A binder for this site on 4a-hydroxytetrahydrobiopterin dehydratase, from Burkholderiales, had to reconcile two kinds of chemistry. A helix presented hydrocarbon side chains, while the neighboring strands and loops offered carboxylates and backbone groups, which are costly to remove from water unless given new partners. The candidate was a nanobody (VHH) of 115 residues. Every structure described here was modelled, and every verdict on binding came from calculation rather than experiment.

Target sequence: MNAPHTSCDQHARVPVLDITAIATHLNRVPQWKIEDERLTRSFHFSTAAEAAVFVNRVAAMAESCNHHPRVDWWKRDVTLELYTHKSNGLTVRDFEFAETCDPLSEAIA

Starting nanobody: QVQLQESGGGLVQPGGSLRLSCAASGSAVSTLIMGWYRQPPGKQREWVATIRSRDITDYADSVKGRFAISRDNAKNTVYLQMNDLKPEDTAVYYCNAIKGRPLSWGQGTQVTVSS

The predicted pose of the binder on its target:
Amino acid sequence: MNAPHTSCDQHARVPVLDITAIATHLNRVPQWKIEDERLTRSFHFSTAAEAAVFVNRVAAMAESCNHHPRVDWWKRDVTLELYTHKSNGLTVRDFEFAETCDPLSEAIA
Amino acid sequence: QVQLQESGGGLVQPGGSLRLSCAASGSAVSTLIMGWYRQPPGKQREWVATIRSRDITDYADSVKGRFAISRDNAKNTVYLQMNDLKPEDTAVYYCNAIKGRPLSWGQGTQVTVSS
Repeated sequence: MNAPHTSCDQHARVPVLDITAIATHLNRVPQWKIEDERLTRSFHFSTAAEAAVFVNRVAAMAESCNHHPRVDWWKRDVTLELYTHKSNGLTVRDFEFAETCDPLSEAIA
Repeated sequence: QVQLQESGGGLVQPGGSLRLSCAASGSAVSTLIMGWYRQPPGKQREWVATIRSRDITDYADSVKGRFAISRDNAKNTVYLQMNDLKPEDTAVYYCNAIKGRPLSWGQGTQVTVSS
């Protein structure tokens, strides 16, 4: 049986995406947008406890992938901002992370 | 939605220079990721340059050292200064911007480099 390979385990610097590539990758994550040059989504939960669970799941995935969003949590709202600081721009890693975040939020709500 | 209008294209001899302008409306250029793309005759559109916050710029290898992208926030305009032009730089040049959806494109401006 072949061992799975995670796309999150990346040590090499990935290229910064140009604007048309960003637009194409946005189709994979229709609830996310570019705000202040960051890939951004706000999540709303029924309770602050549910928001805390989401934040913890995002943190665990960030450690596993070695790719960390900015997390802004206030009451029942969590805003994530993704950016690849090593490359000084948006990369495919930001979009892959965003794609994984969406099911995490849906599992809670 | 951002609206974009390019200008400044034309016919130039090899070794010459042109400055393209991309005037934006509907959003401040300081809040956008903006870029220049070109479509050479018979080829697919290709990336040329991008400008981001704090005037961080990036260039395709084929234009590094010859082209410079810049921004004038007061005029809400992005520029592409093209120096040492070569016949292979002949293309329709497009500016674009992204803030949300959809991606915004200008109508394009023709640059022709011919001896």

Residues were numbered sequentially along each chain, not by an antibody scheme. In the starting model, the nanobody's CDR3 and framework met the target helix around Ile19, Thr20 and Ala23, with framework Tyr37 hydrogen bonding to target Asp18 and the nearby backbone. CDR2 faced target Glu37 and Asn88, and CDR3 Arg101 reached the backbone at the helix's far end. Each variant was a mutated nanobody compared with the parent sequence, meaning the best design up to that point.

The variant I33V/S53I altered CDR1 Ile33, which lay against target Ile19 and Glu37, and CDR2 Ser53, which hydrogen bonded to that glutamate through both backbone and side chain. Predicted affinity was essentially unchanged, and the parent was retained. The variant could not be placed reliably, so the effects of losing a methylene and a hydroxyl remained unresolved.

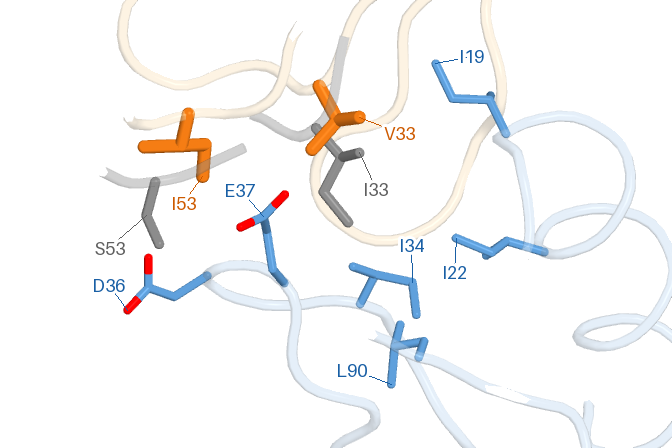
The I33V/S53I mutations are shown near target Ile19, Asp36 and Glu37, with old side chains gray, new ones orange and target residues blue. Only one of the repeated predictions is pictured each time, with dashes for its possible hydrogen bonds; the description keeps to bonds found in a majority of the models.

S53N replaced the same Glu37-bonded serine on its own. It was predicted neither to stabilize nor to destabilize the complex, and was not kept. The asparagine preserved the backbone bond to target Glu37 and reached target Asp36 with a new hydrogen bond, while nanobody Tyr37 lost its close packing with target Asp18. One polar partner had apparently been traded for another of similar worth.

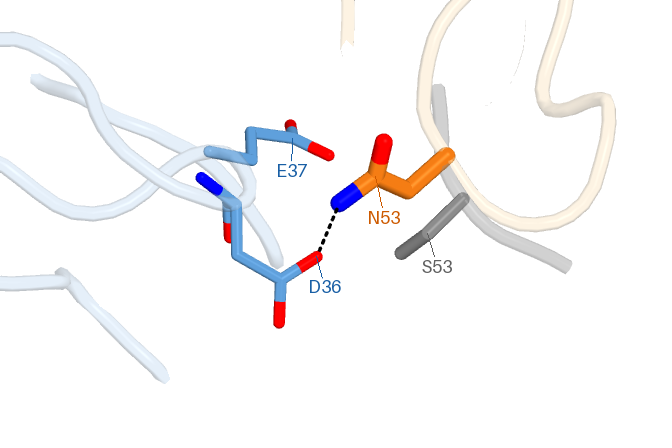
S53N is shown beside target Asp36 and Glu37.

In CDR3, Leu103 rested on the target helix at Ile19, Thr20 and Ala23. With L103W, predicted affinity was lower. No dependable binding geometry emerged, but a rigid indole may have been too large for a space that leucine already occupied.

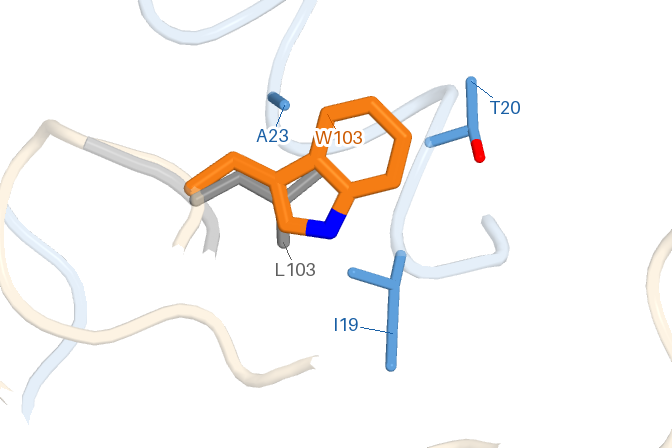
L103W is shown with target Ile19, Thr20 and Ala23.

I98N changed another CDR3 residue, one that nestled among target Ile19, Ile22 and Ala23. The mutation was predicted to destabilize the complex, and the variant's position was uncertain. Asparagine is not much smaller than isoleucine, but its amide would probably have given up water without finding hydrogen-bond partners among these hydrocarbon side chains.

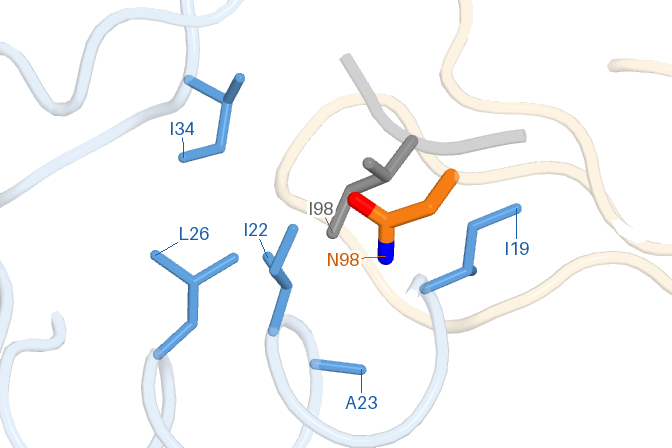
I98N is shown among target Ile19, Ile22, Ala23, Leu26 and Ile34.

S53D/I98V combined mutations at the nanobody serine bonded to target Glu37 and the isoleucine on the helix. Predicted affinity fell, and the model did not settle on a trustworthy arrangement. Aspartate would have brought negative charge toward target Asp36 and Glu37, and valine would have covered less of the helix. Either could have been responsible.

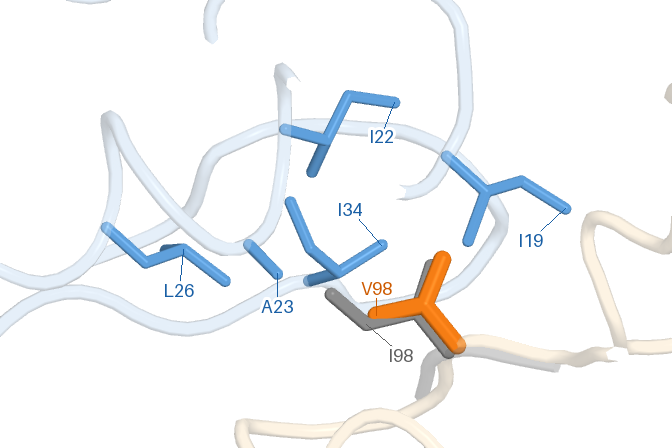
The I98V mutation is shown with target Ile19, Ile22, Ala23 and Leu26.

Nanobody Gly35 in CDR1 and Ala97 in CDR3 only grazed target Ile19. Their joint replacement, G35K/A97S, was predicted to destabilize the complex and left its geometry in doubt. A long, charged lysine may have found no room where glycine had been, although the added serine hydroxyl could not be excluded as a cause.

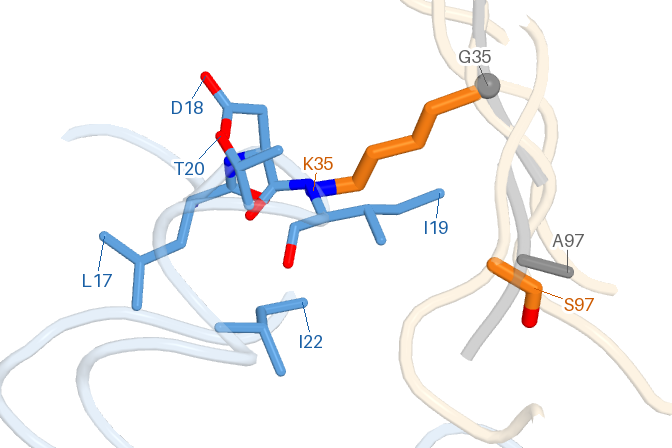
G35K/A97S is overlaid on the parent's pose near target Asp18, Ile19 and Thr20.

D58E/I98R lengthened CDR2 Asp58, which had no persistent contact with the target, and put arginine in place of the helix-facing Ile98. Predicted affinity was lower than the parent's, with no reliable placement. A guanidinium group against a nonpolar surface was the more plausible liability, though the two mutations were not separated.

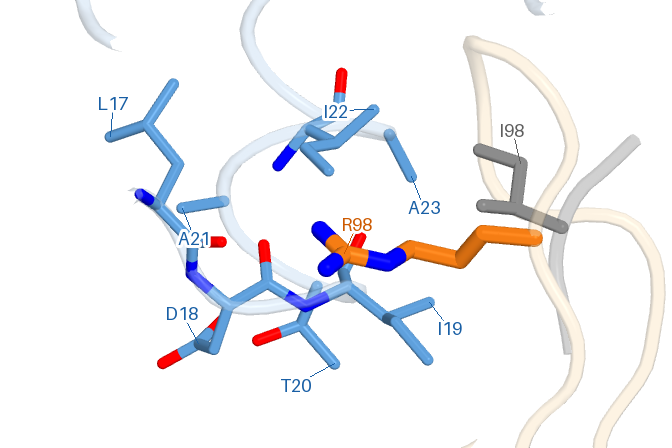
The I98R mutation is overlaid on the parent's pose beside target Ile19, Ile22 and Ala23.

CDR2 Ile56 made only glancing contact with target Asn88. The mutation I56Q was predicted to stabilize the complex, and this variant became the parent sequence. Glutamine formed a hydrogen bond to Asn88, which isoleucine's side chain could not do. Elsewhere, nanobody Thr31 gained a backbone bond with target Asp36 and nanobody Lys99 a salt bridge with target Glu35, while nanobody Tyr37 lost its contacts with target Asp18 and the Ile19 backbone. The benefit may therefore have reflected a wider adjustment as well as the pairing of two amides.

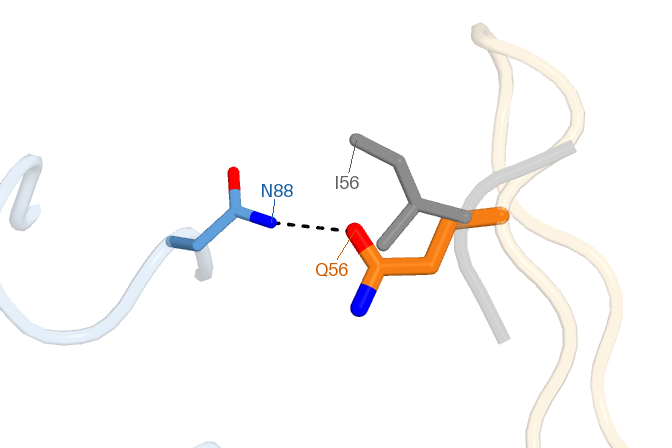
I56Q is shown beside target Asn88.

In the new parent, nanobody Ile98 touched target Ile19, Ile22, Ala23 and Leu26, and CDR3 Gly100 brushed target Leu26 and Lys33. I98Q/G100N gave a much lower predicted affinity and no credible pose. An amide at position 98 again seemed ill suited to the nonpolar patch, but the loss of glycine's backbone freedom may have contributed.

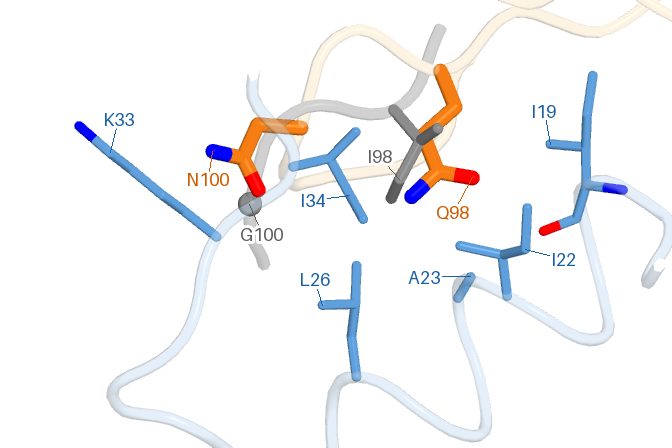
I98Q/G100N is shown with target Ile19, Ile22, Ala23, Leu26, Lys33 and Ile34.

T31I/G100R changed that same glycine together with CDR1 Thr31, whose backbone bonded to that of target Asp36. The pair was predicted to destabilize the complex. Ile31 kept no steady contact, and Arg100 brought its positive charge close to target Lys33. Nanobody Ile98 also drew away from target Ile22 and Leu26, and nanobody Lys99 lost a backbone bond with target Ile34. Repulsion and loosened CDR3 packing may have outweighed the recovery of nanobody Tyr37's contacts.

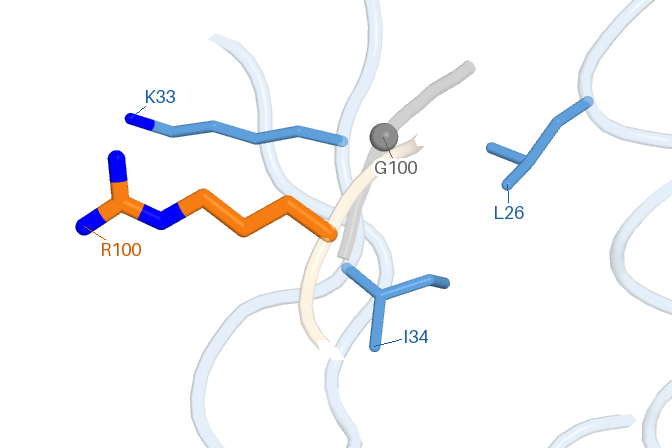
The G100R mutation is shown near target Leu26, Lys33 and Ile34.

I33M exchanged the branched CDR1 residue lying against target Ile19 and Glu37 for an unbranched one. Predicted affinity was higher, and the variant became the parent. Methionine kept both contacts and extended to target Ile22, suggesting that a longer, flexible chain fitted this nonpolar surface better. Nanobody Tyr37 regained its contacts with target Asp18 and the Ile19 backbone. In exchange, the nanobody lost Thr31's backbone bond, Ile98's contact with target Ile22, and a salt bridge between Arg52 and target Glu37.

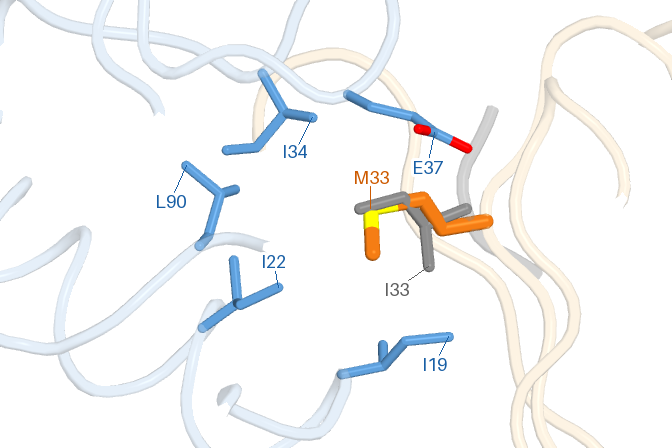
I33M is shown with target Ile19, Ile22, Ile34 and Glu37.

CDR2 Arg52 now lay along target Glu37 and donated a hydrogen bond to the backbone of target Asn88. R52K, which conserved the charge, was predicted to destabilize the complex greatly and was not adopted. Lysine reproduced both contacts, so the local interactions did not explain the result. Packing shifted elsewhere: nanobody Met33, Thr50 and Ile98 lost touch with target Glu37, Ile19 and Ala23, respectively, while nanobody Tyr37 and Ile98 found other neighbors.

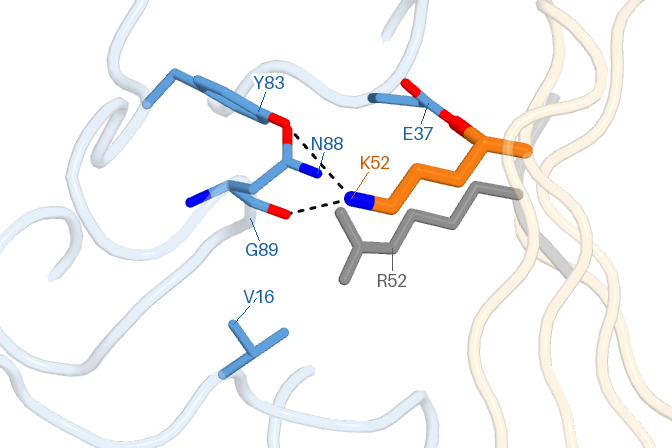
R52K is shown with target Glu37, Tyr83, Asn88 and Gly89.

S53D/N96Y altered the Glu37-bonded serine and CDR3 Asn96, which sat against target Ile19. Predicted affinity dropped sharply, and no binding mode could be assigned with confidence. The aspartate again would have faced an acidic loop, and tyrosine may have crowded Ile19, but their shares of the loss were unknown.

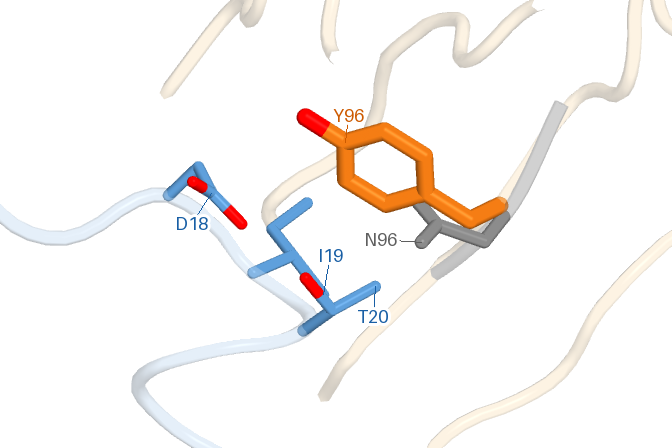
The N96Y mutation is overlaid on the parent's pose near target Asp18, Ile19 and Thr20.

R52N put a short, neutral residue in place of the arginine that spanned target Glu37 and Asn88. Here too, predicted affinity was far lower. The pose was uncertain, but asparagine probably lacked the reach to touch the Asn88 backbone, and it offered no charge to complement the glutamate.

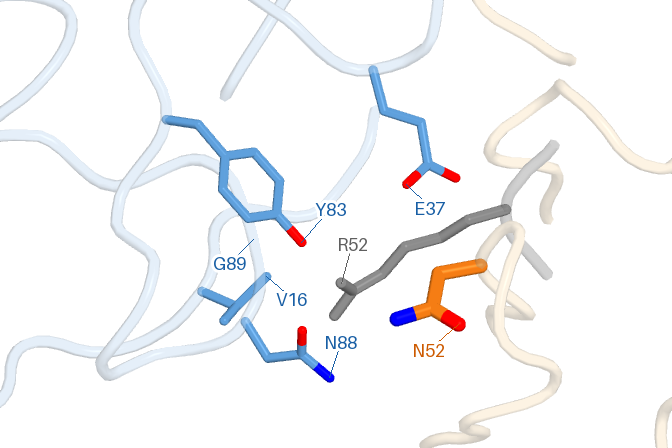
R52N is shown with target Glu37, Tyr83, Asn88 and Gly89.

S53G/R101Q removed the side chain of Ser53, bonded to target Glu37, and shortened CDR3 Arg101. That arginine hydrogen bonded to the target backbone at Leu26, Val29, Pro30 and Trp32 and leaned on Leu26, Pro30 and Lys33. The variant was predicted to destabilize the complex. Glycine kept only the backbone bond to Glu37. Glutamine held on to target Leu26 and bonded to target Asn27 but abandoned the loop beyond, presumably because an amide cannot match guanidinium's array of donors. Nanobody Tyr37 also lost contacts, and gains by nanobody Arg52, Ile98 and Lys99 evidently did not compensate. Neither mutation could be assigned the whole cost.

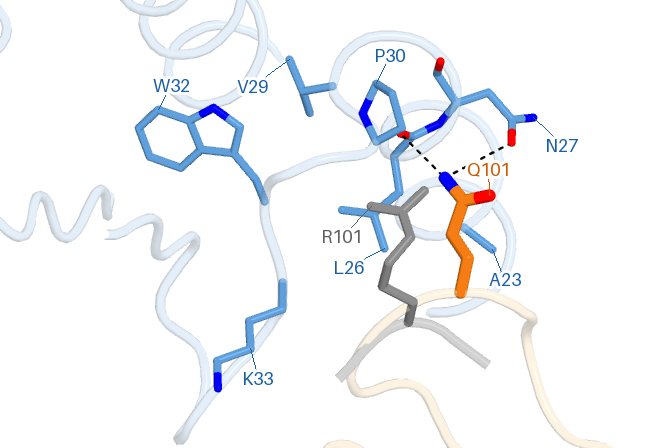
The R101Q mutation is shown with target Leu26, Asn27, Val29, Pro30 and Trp32.

S53N/P102E revisited the serine at target Glu37 and also replaced CDR3 Pro102, which had no lasting target contact. Predicted affinity was much higher, and this became the parent sequence. Asn53 hydrogen bonded to target Asp36 and fitted against both Asp36 and Glu37. Nanobody Arg52 recovered its salt bridge with Glu37, though nanobody Arg54 lost a backbone bond to it. Glu102 made no steady contact, so any contribution was probably indirect, perhaps through loop conformation or overall charge. Because S53N alone had been neutral in an earlier parent, the gain could be credited only to the pair in this background.

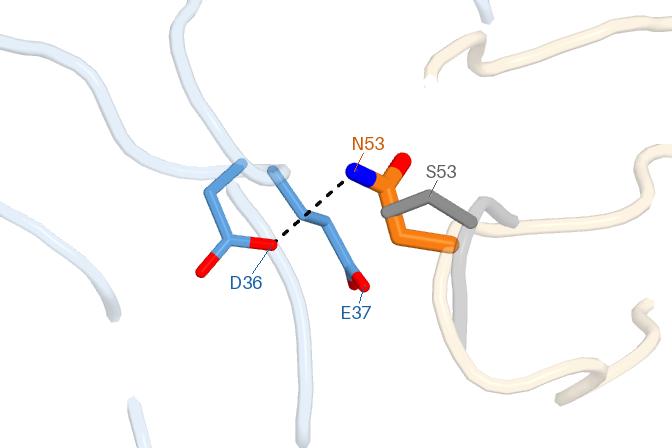
The S53N mutation is shown with target Asp36 and Glu37.

N53M/Q56A removed the CDR2 amides that hydrogen bonded to target Asp36 and Asn88. Predicted affinity scarcely moved, and the parent stood. Methionine still lay against target Asp36 and Glu37, whereas alanine had no regular partner. Neither hydrogen bond appeared indispensable here, possibly because exposed bonds compete with water or because methionine's packing made up the difference.

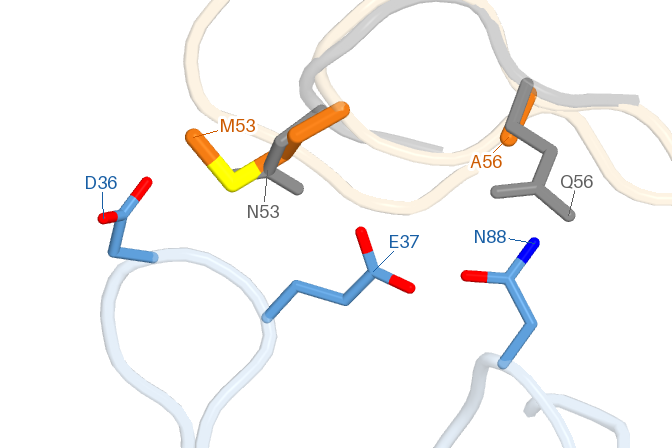
N53M/Q56A is shown with target Asp36, Glu37 and Asn88.

Nanobody Gly100 now shared a backbone hydrogen bond with target Ile34. G100H was predicted to leave the stability of the complex about the same, and was not carried forward. Histidine preserved that bond, rested against target Lys33 and hydrogen bonded to target Glu35. The position thus accepted a side chain, but the added contacts may merely have repaid the cost of desolvating it.

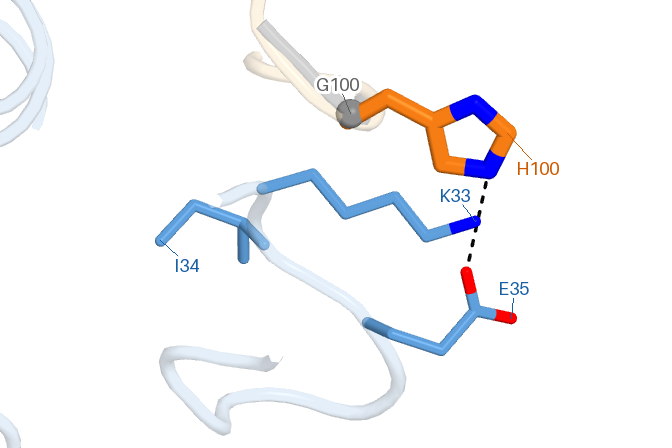
G100H is shown with target Lys33, Ile34 and Glu35.

R52K was then made in the current parent, where Arg52 lay along target Glu37, formed a salt bridge with it and bonded to the target's Asn88 backbone. Predicted affinity was comparable, so arginine stayed. Lysine retained all these interactions, although nanobody Gln56 lost its bond to Asn88. The contrast with the earlier R52K variant, which lacked the salt bridge, suggested that tolerance of lysine depended on the surrounding sequence.

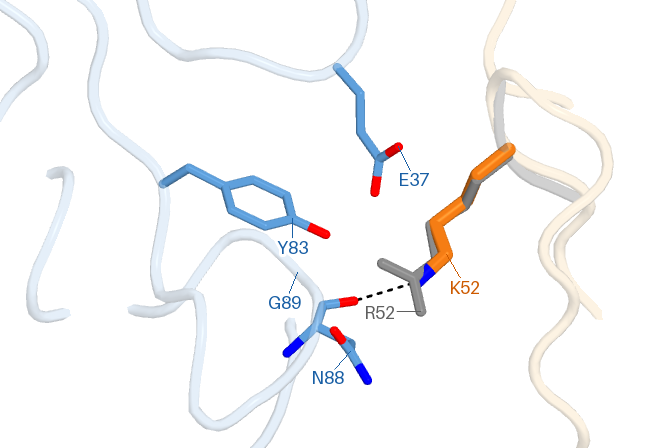
R52K is shown in this parent with target Glu37, Tyr83, Asn88 and Gly89.

The best design overall carried I33M/S53N/I56Q/P102E. Its predicted affinity was much higher than that of the starting nanobody, and its interface was modelled with confidence.

Final nanobody: QVQLQESGGGLVQPGGSLRLSCAASGSAVSTLMMGWYRQPPGKQREWVATIRNRDQTDYADSVKGRFAISRDNAKNTVYLQMNDLKPEDTAVYYCNAIKGRELSWGQGTQVTVSS

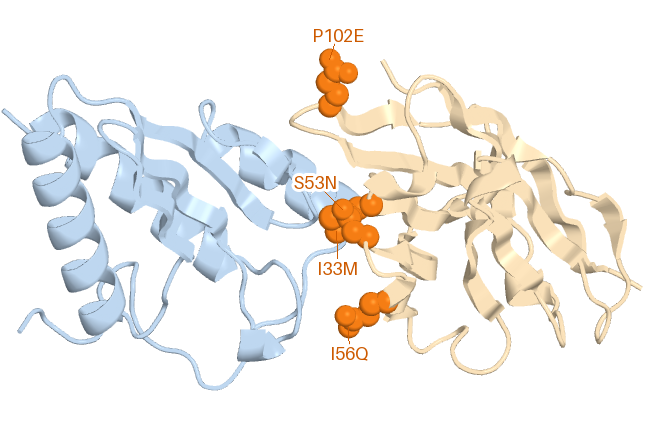
The final complex is shown with the target pale blue, the nanobody pale orange and the side chains that differ from the start as orange spheres.

The predictions favored a closely fitted nonpolar cover for target Ile19, Ile22 and Ala23, supplied by nanobody Met33, Ile98 and Leu103. Framework Tyr37, Trp47 and Trp105 flanked it at target Asp18 and Thr20, although they were never mutated. Every variant that replaced Ile98 had lower predicted affinity, as did those with tryptophan at nanobody position 103, tyrosine at 96 or lysine at 35, though several carried a second mutation.

Around that cover, the models favored long, positively charged donors: arginine at nanobody position 52 for target Glu37 and the Asn88 backbone, with lysine tolerated in only one background, and arginine at 101 for the target backbone from Leu26 to Trp32. Glutamine at 56, and asparagine at 53 together with glutamate at 102, improved predicted affinity, yet the two amides could be replaced together at little cost. The features to avoid, as far as paired mutations allowed a judgment, were polar groups or excess bulk against the helix, a short neutral residue at 52, and like charges brought together, whether aspartate at 53 beside the target's acidic loop or arginine at 100 beside target Lys33.